Designing a nanobody against the redox protein YtxJ

The target is the bacillithiol system redox-active protein YtxJ from Flavobacteriaceae: MGFFDQLFNVKPTQTDEASKASEFTWRTLDGLSQLDAVEKLSEEKLVVIFKHSVSCGISNMVWHQFQNEIDFNNDHIEMLYLDLLAHRDVSNEITQRFQVLHQSPQILVIKNGEVLHHASHSAIRLSNIKKFLPESDS

The binder starts as this 116-residue nanobody: QVQLVESGGGLVRTGGSLRLSCAASGSINKRLFFKWYRQAPGLQREWIATIPPNGTVSYASSVEGRFTGSRENEETVYLYLNNLEPEDTAVYYCEVLDLQTIELYWGQGTQVTVSS

A model of the two together, with the target as the first chain:
């Protein structure tokens, strides 16, 4: 098994752990009208916007690494995927509304209409999101 | 695609009661956050109550103890307005947040008028 196979061909573990946890689902962010909903939802849950460029190798690598790290459900967080190439209007509105300079790839962590954390490129780490979540009881 | 219908408004005397309803249709997932707001003439829209898909109803301090929110099912909620006062006169709006699609919807509102 080659080192690059491990790096780029990470397979999710589909054992008893996956079957016992509540399913985690990404949401799609593809419309300007959803940004009002994002602000309202952030009053109730942590909201993360992941801005991704499908044509960029670094963006793809960061996104796949990030996905493979997810080990929680949607009880306390919603994660929204934004395709930057398809939805520039949404990306531009995020910059205007949240006052965070656009980067690709980029995350924004939002609660109560405010950005608690943002990161781009290799600085995107799930550990920087999990610190805003309640401690797991189980 | 979600459509909202508020109903149950009307004219009542001070001390009277009304039941407002909000019915949503067209949600695929039925994971809906309902909120009630009201807007009196010349004032900003005021949050009244939040009815989550699961969990405890929360209220604004101005109506706590007099208003009760409840959920009939995944698509329909009520707001019971008790001990109404003239300052409760407003258009009452239902807001729905669909957690699957991340979309926000507003109803057209229902008028509540409390005569002194």

The site centres on a helical stretch of the target from S33 to E44, where nonpolar A37 and L41 lie among charged D36, K40, E43 and E44. Loop residue K45 and strand residues R27, E78 and L80 lie alongside. The starting nanobody meets this surface through CDR1 and CDR3, and its framework Y37 hydrogen-bonds to target K40. Numbering runs sequentially along each chain and follows no antibody scheme.

All structures and binding effects here are computed predictions, not measurements. Each variant is made from, and compared with, the best design so far, called the incumbent.

1. What do E95T, L99T and E103D, all in CDR3, do together? They greatly reduce predicted binding, and the starting design stays. In that design, E95 forms a salt bridge with target K40, E103 hydrogen-bonds to target S33, and L99 only grazes the surface. The variant cannot be placed reliably on the target. Losing the salt bridge is a plausible cause, but the three changes cannot be separated.

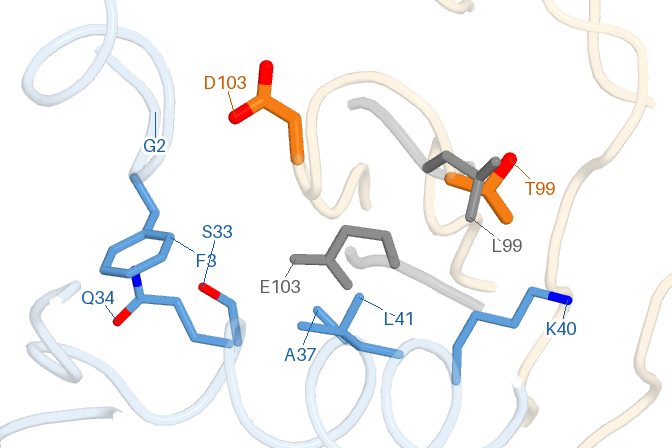
L99T and E103D with target residues including S33, Q34 and L41; in the close-ups, old side chains are gray, new ones orange and target residues blue. Here and below, any dashes link polar atoms that lie close in one sampled model; the text counts only contacts that most of the models share.

2. How does T101Y in CDR3 fare? Predicted binding is essentially unchanged, so the incumbent keeps T101. Threonine and tyrosine make the same backbone hydrogen bond to target Q34, which probably explains why the side chain matters little.

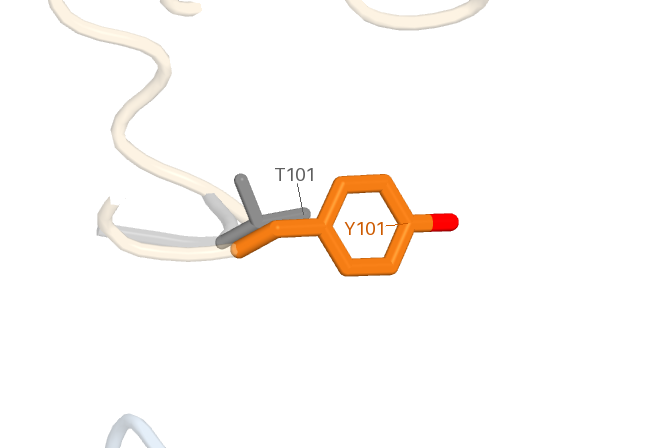
T101Y, with no target residue near enough to be drawn.

3. What follows from S58R in CDR2? Predicted binding is improved, and this variant becomes the incumbent. Serine has no steady contact with the target, whereas the long, positive arginine reaches target E44 and forms a salt bridge, the likely source of the gain. Binder K35 also settles against target E44, and binder L97 against target K40.

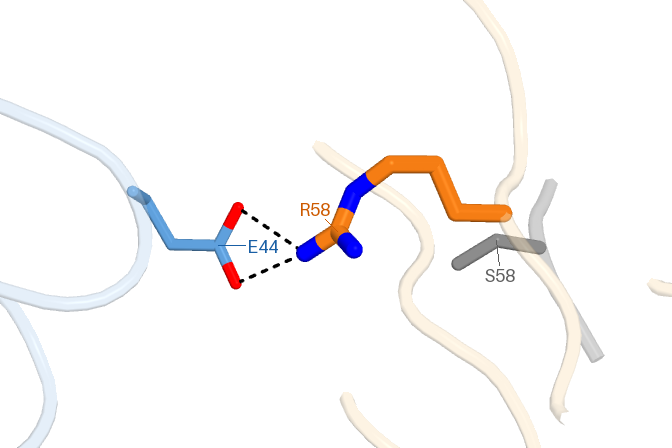
S58R with target E44.

4. What happens when F33Y in CDR1 joins L97W and I102N in CDR3? Predicted binding is sharply reduced, and the changes are dropped. In the incumbent, F33 rests on target E44, L97 on target A37, K40 and L41, and I102 on target R27, A37 and L80. No dependable complex emerges for the variant. Tryptophan may crowd the helix, and asparagine may be too polar for the patch that isoleucine covers.

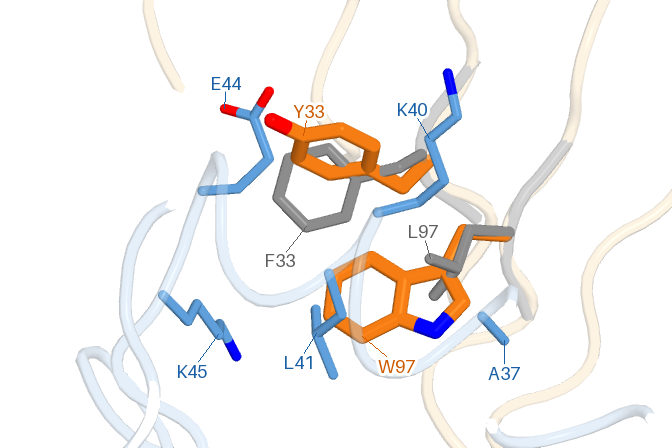
F33Y and L97W laid onto the earlier design's pose, with target A37, K40, L41, E44 and K45.

5. What about R31E and F33Y in CDR1, with E103Q in CDR3? This set improves predicted binding, and all three changes are carried forward. R31 sits near the like charges of target R27 and K45, whereas E31 forms a salt bridge with R27. Y33 lies against target E44 as phenylalanine does, and Q103 hydrogen-bonds to target S33, where the incumbent's E103 only brushes the helix. Elsewhere, binder L99 gains contact with target R27 and E78, and binder I102 with target Q34, while binder Q100 loses its hydrogen bond to R27. Turning repulsion into attraction is the most natural explanation, though R31E is not tested alone.

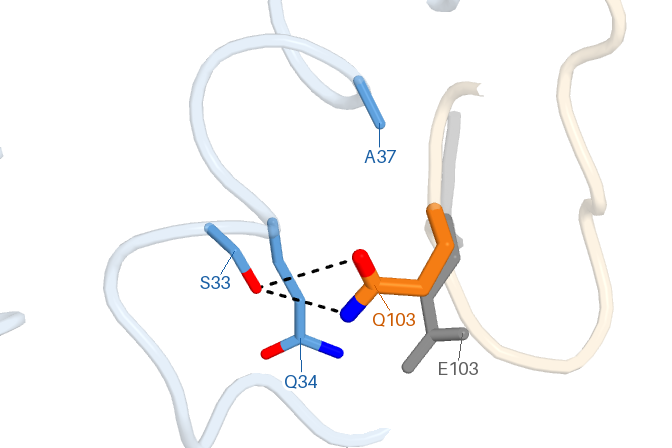
E103Q with target S33, Q34 and A37.

6. Where does P52K in CDR2 lead? It leaves predicted binding about level and is not kept. Proline makes no steady contact, and lysine only skims target E44, while binder Y33 gains contact with target L41. A positive charge near the acid seems to add little when no salt bridge forms.

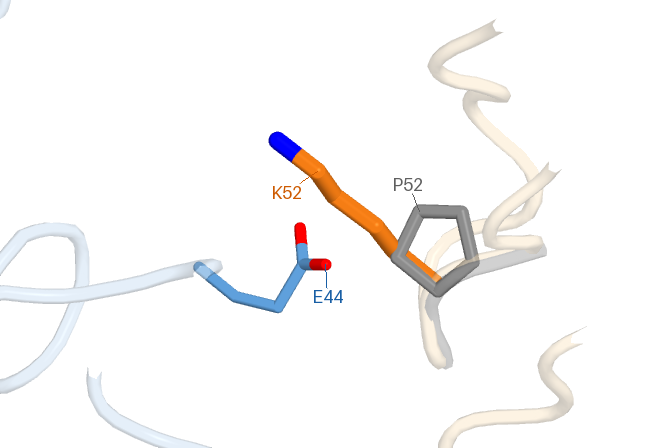
P52K with target E44.

7. What is the effect of Y33Q in CDR1 with I102L and L104Y in CDR3? Predicted binding is greatly reduced, and the incumbent stands. Its Y33 covers target E44, its I102 meets target R27, Q34, A37 and L80, and its L104 lies across target D36, A37 and K40. The variant has no trustworthy bound structure. Removing a ring, shifting a branch and enlarging a leucine could each spoil the fit.

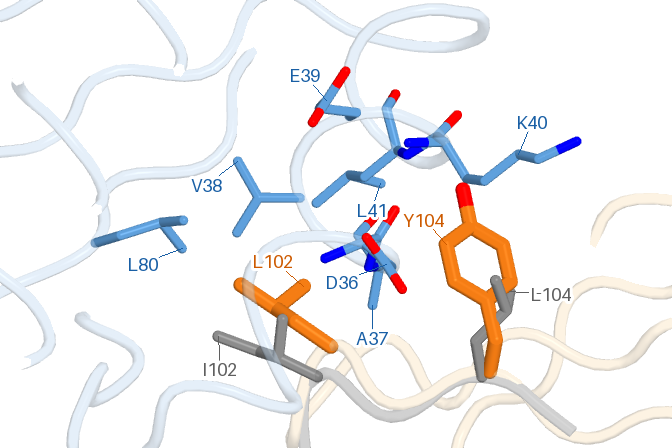
I102L and L104Y laid onto the earlier design's pose, with target D36 through L41 and L80.

8. How do Y33N, R58S and L104N, one in each CDR, play out? The result is a large reduction in predicted binding, so none is adopted. The changes remove both the ring and an arginine that engage target E44, and put a polar amide where leucine covers target D36, A37 and K40. The variant's position is uncertain, but weakening two parts of the interface at once could account for the loss.

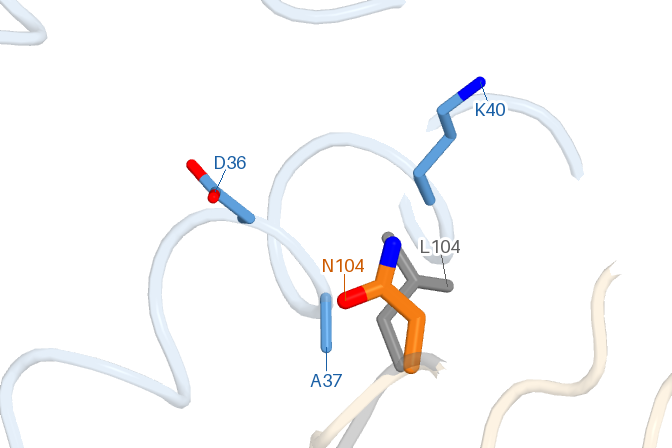
L104N laid onto the earlier design's pose, with target D36, A37 and K40.

9. What comes of E31Q and K35H in CDR1, plus L99Y in CDR3? Predicted binding is steeply reduced, leaving the incumbent in place. Glutamine lacks the charge that pairs E31 with target R27, and mostly neutral histidine is unlikely to replace the salt bridges from K35 to target E43 and E44. Tyrosine adds bulk where L99 meets target R27, L41 and E78. With no reliable model of the complex, lost charge and added bulk both remain possible causes.

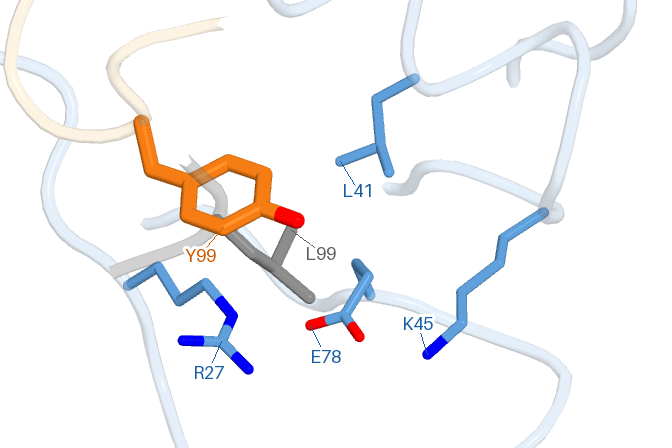
L99Y laid onto the earlier design's pose, with target R27, L41, K45 and E78.

10. How does the design respond to T50E in CDR2 with E95N and L104P in CDR3? Its predicted binding is greatly reduced, and the variant is discarded. T50 touches and hydrogen-bonds to target E44, so a glutamate there would probably be repelled. E95N removes the charge paired with target K40, and proline may distort the backbone where L104 meets the helix. No clear binding arrangement is found, and no single change can be blamed.

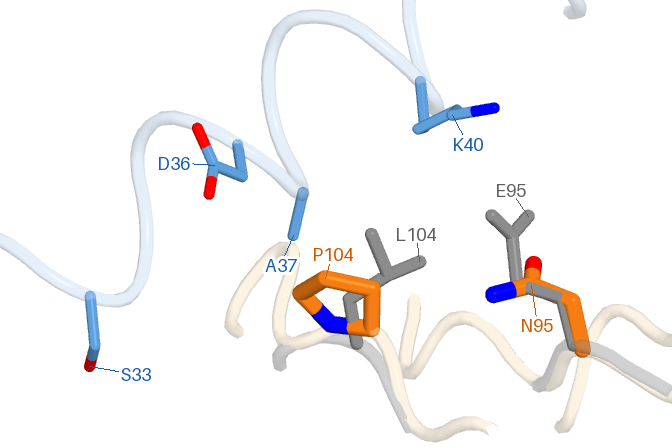
L104P and E95N laid onto the earlier design's pose, with target S33, D36, A37 and K40.

11. What does L97E in CDR3 do alone? It reduces predicted binding severely, so leucine stays. L97 sits against target A37, K40 and L41, and with glutamate the nanobody no longer docks convincingly. Although K40 offers an opposite charge, the likely cost of burying a carboxylate against alanine and leucine suggests that this position needs a nonpolar side chain.

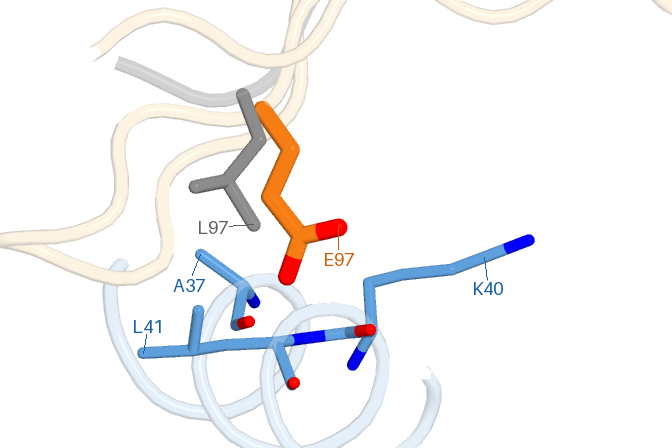
L97E laid onto the earlier design's pose, with target A37, K40 and L41.

12. What results from E31D and K35I in CDR1 with T101H in CDR3? Predicted binding is roughly unchanged, and the incumbent is retained. The shorter D31 hardly reaches target R27 and loses the salt bridge. I35 gives up the bridges to target E43 and E44 but leans on target K40, while H101 keeps the backbone hydrogen bond to target Q34. New nonpolar contact may offset the lost charge pairs, which appear dispensable in this combination.

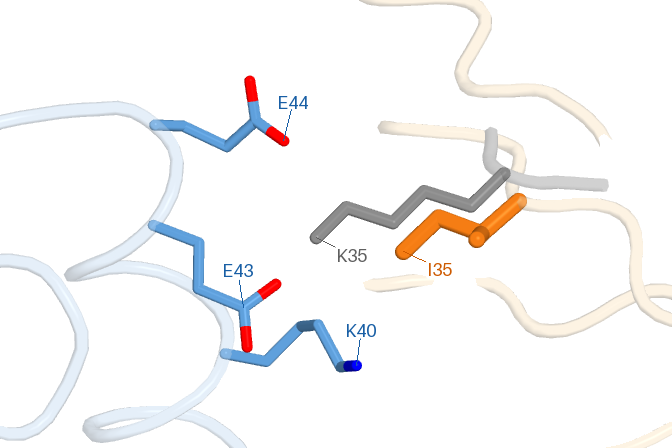
K35I with target K40, E43 and E44.

13. How does Y33K in CDR1 combine with L97P and L99E in CDR3? Predicted binding is heavily reduced, and nothing carries forward. Three side chains that lie against the target are replaced: Y33 at target E44, L97 on the helix, and L99 at target R27, L41 and E78. The variant finds no well-defined position. Losing L97 is a reasonable suspect given variant 11, though the other changes may contribute.

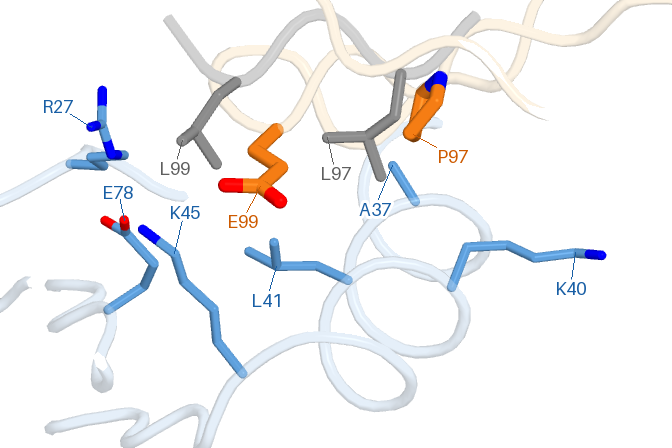
L99E and L97P laid onto the earlier design's pose, with target R27, A37, K40, L41, K45 and E78.

14. What happens with L99W in CDR3 by itself? Predicted binding is greatly reduced, and the incumbent holds. Tryptophan lies against target R27, L41 and E78 just as leucine does, so the contacts do not explain the loss. The large ring may simply fit the space poorly.

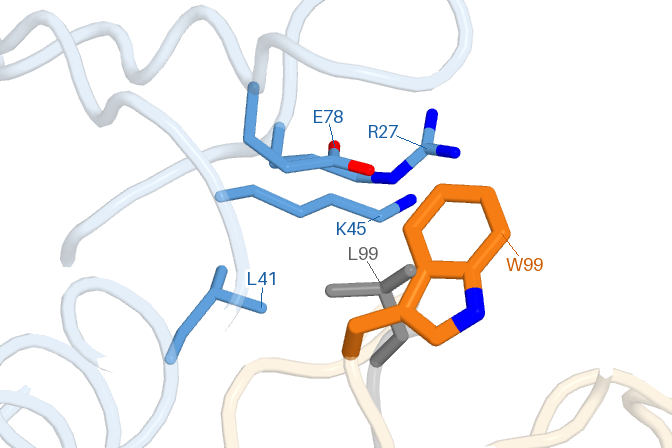
L99W with target R27, L41, K45 and E78.

15. And L99E by itself? Predicted binding stays about the same, and the change is not kept. Glutamate gives up contact with target R27 and L41 and forms a salt bridge with target K45, but remains against the like-charged target E78. Binder K35 also loses its close fit against target E44. Gains and losses seem to cancel, which suggests that L99E alone does not account for variant 13.

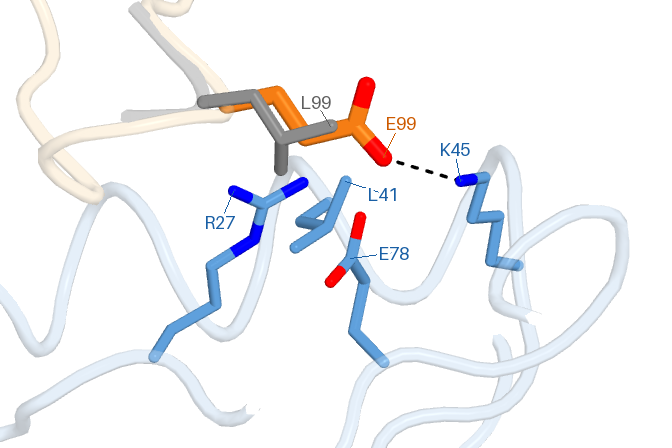
L99E with target R27, L41, K45 and E78.

16. What does the opposite charge, L99R, do? It reduces predicted binding, so L99 remains. Arginine forms a salt bridge with target E78, but loses leucine's contact with target L41 and lies near the positive target R27 and K45. Repulsion from these neighbours plausibly outweighs the new pairing.

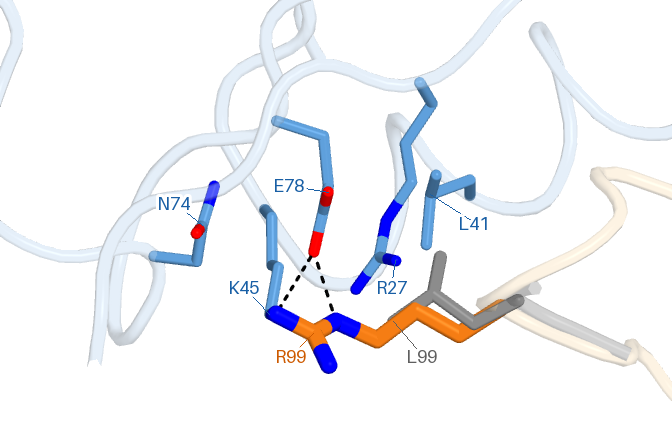
L99R with target R27, L41, K45, N74 and E78.

17. How do N29L and K35R in CDR1 fare with L97I in CDR3? Predicted binding is improved, and the variant becomes the incumbent. Binder position 29 makes no steady contact before or after. R35 preserves the salt bridges to target E43 and E44, and I97 stays against target K40 and L41 while leaving A37. Binder Y33 gains contact with target L41, and binder L99 loses contact with target R27. The two conservative changes may refine the fit, but the contacts single out no cause.

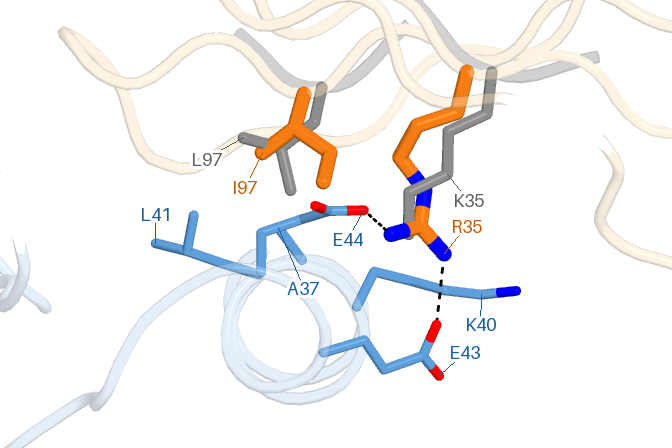
K35R and L97I with target A37, K40, L41, E43 and E44.

18. What do R35P in CDR1 and I97F and I102P in CDR3 bring? Predicted binding is sharply reduced, and the incumbent is kept. The changes remove the charge paired with target E43 and E44, set a ring where I97 meets target K40 and L41, and replace the isoleucine touching target R27 and Q34. The complex cannot be modelled with confidence. Crowding and proline-induced distortion are both plausible.

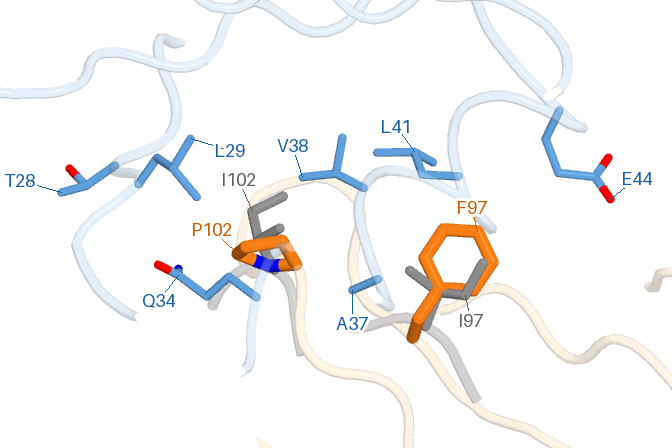
I102P and I97F laid onto the earlier design's pose, with target residues including Q34, A37, L41 and E44.

The best design overall is variant 17, which carries N29L, R31E, F33Y, K35R, S58R, L97I and E103Q. Its predicted binding is greatly improved over the start, and its interface is modelled with confidence.

Its sequence is: QVQLVESGGGLVRTGGSLRLSCAASGSILKELYFRWYRQAPGLQREWIATIPPNGTVRYASSVEGRFTGSRENEETVYLYLNNLEPEDTAVYYCEVIDLQTIQLYWGQGTQVTVSS

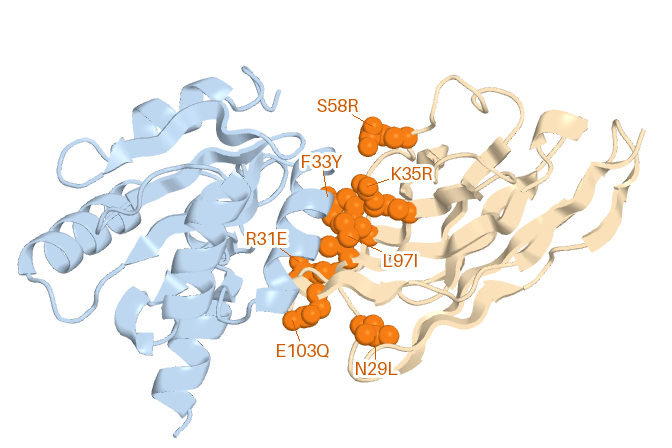
The whole final complex, with the target pale blue, the binder pale orange and the side chains that differ from the start as orange spheres.

The predictions favor a binder that covers the target helix with medium-sized aliphatic side chains and matches the charges around it. Binder position 97 suits leucine or isoleucine against target K40 and L41. Binder I102 and L104 look worth keeping, although they are only replaced alongside other changes. An aromatic ring at binder position 33 covers target E44, and leucine at 99 fits beside target L41 and E78, with glutamate tolerated there.

Among the polar contacts, binder R58 opposite target E44 has the clearest support. The favored design also pairs binder E31 with target R27, binder E95 with target K40, and binder R35 with target E43 and E44, though one combination gives up the bridges at 31 and 35 at little predicted cost. Binder Y37, T50 and Q103 add hydrogen bonds to target K40, E44 and S33 respectively, while position 101 works through a backbone bond and accepts different side chains.

On the binder, the predictions argue against glutamate at 97 and tryptophan or arginine at 99. Less directly, since the evidence comes from combined changes, they also disfavor a positive charge at 31, loss of the acid at 95, aromatic rings at 97 and proline at the contact positions 35, 97, 102 and 104.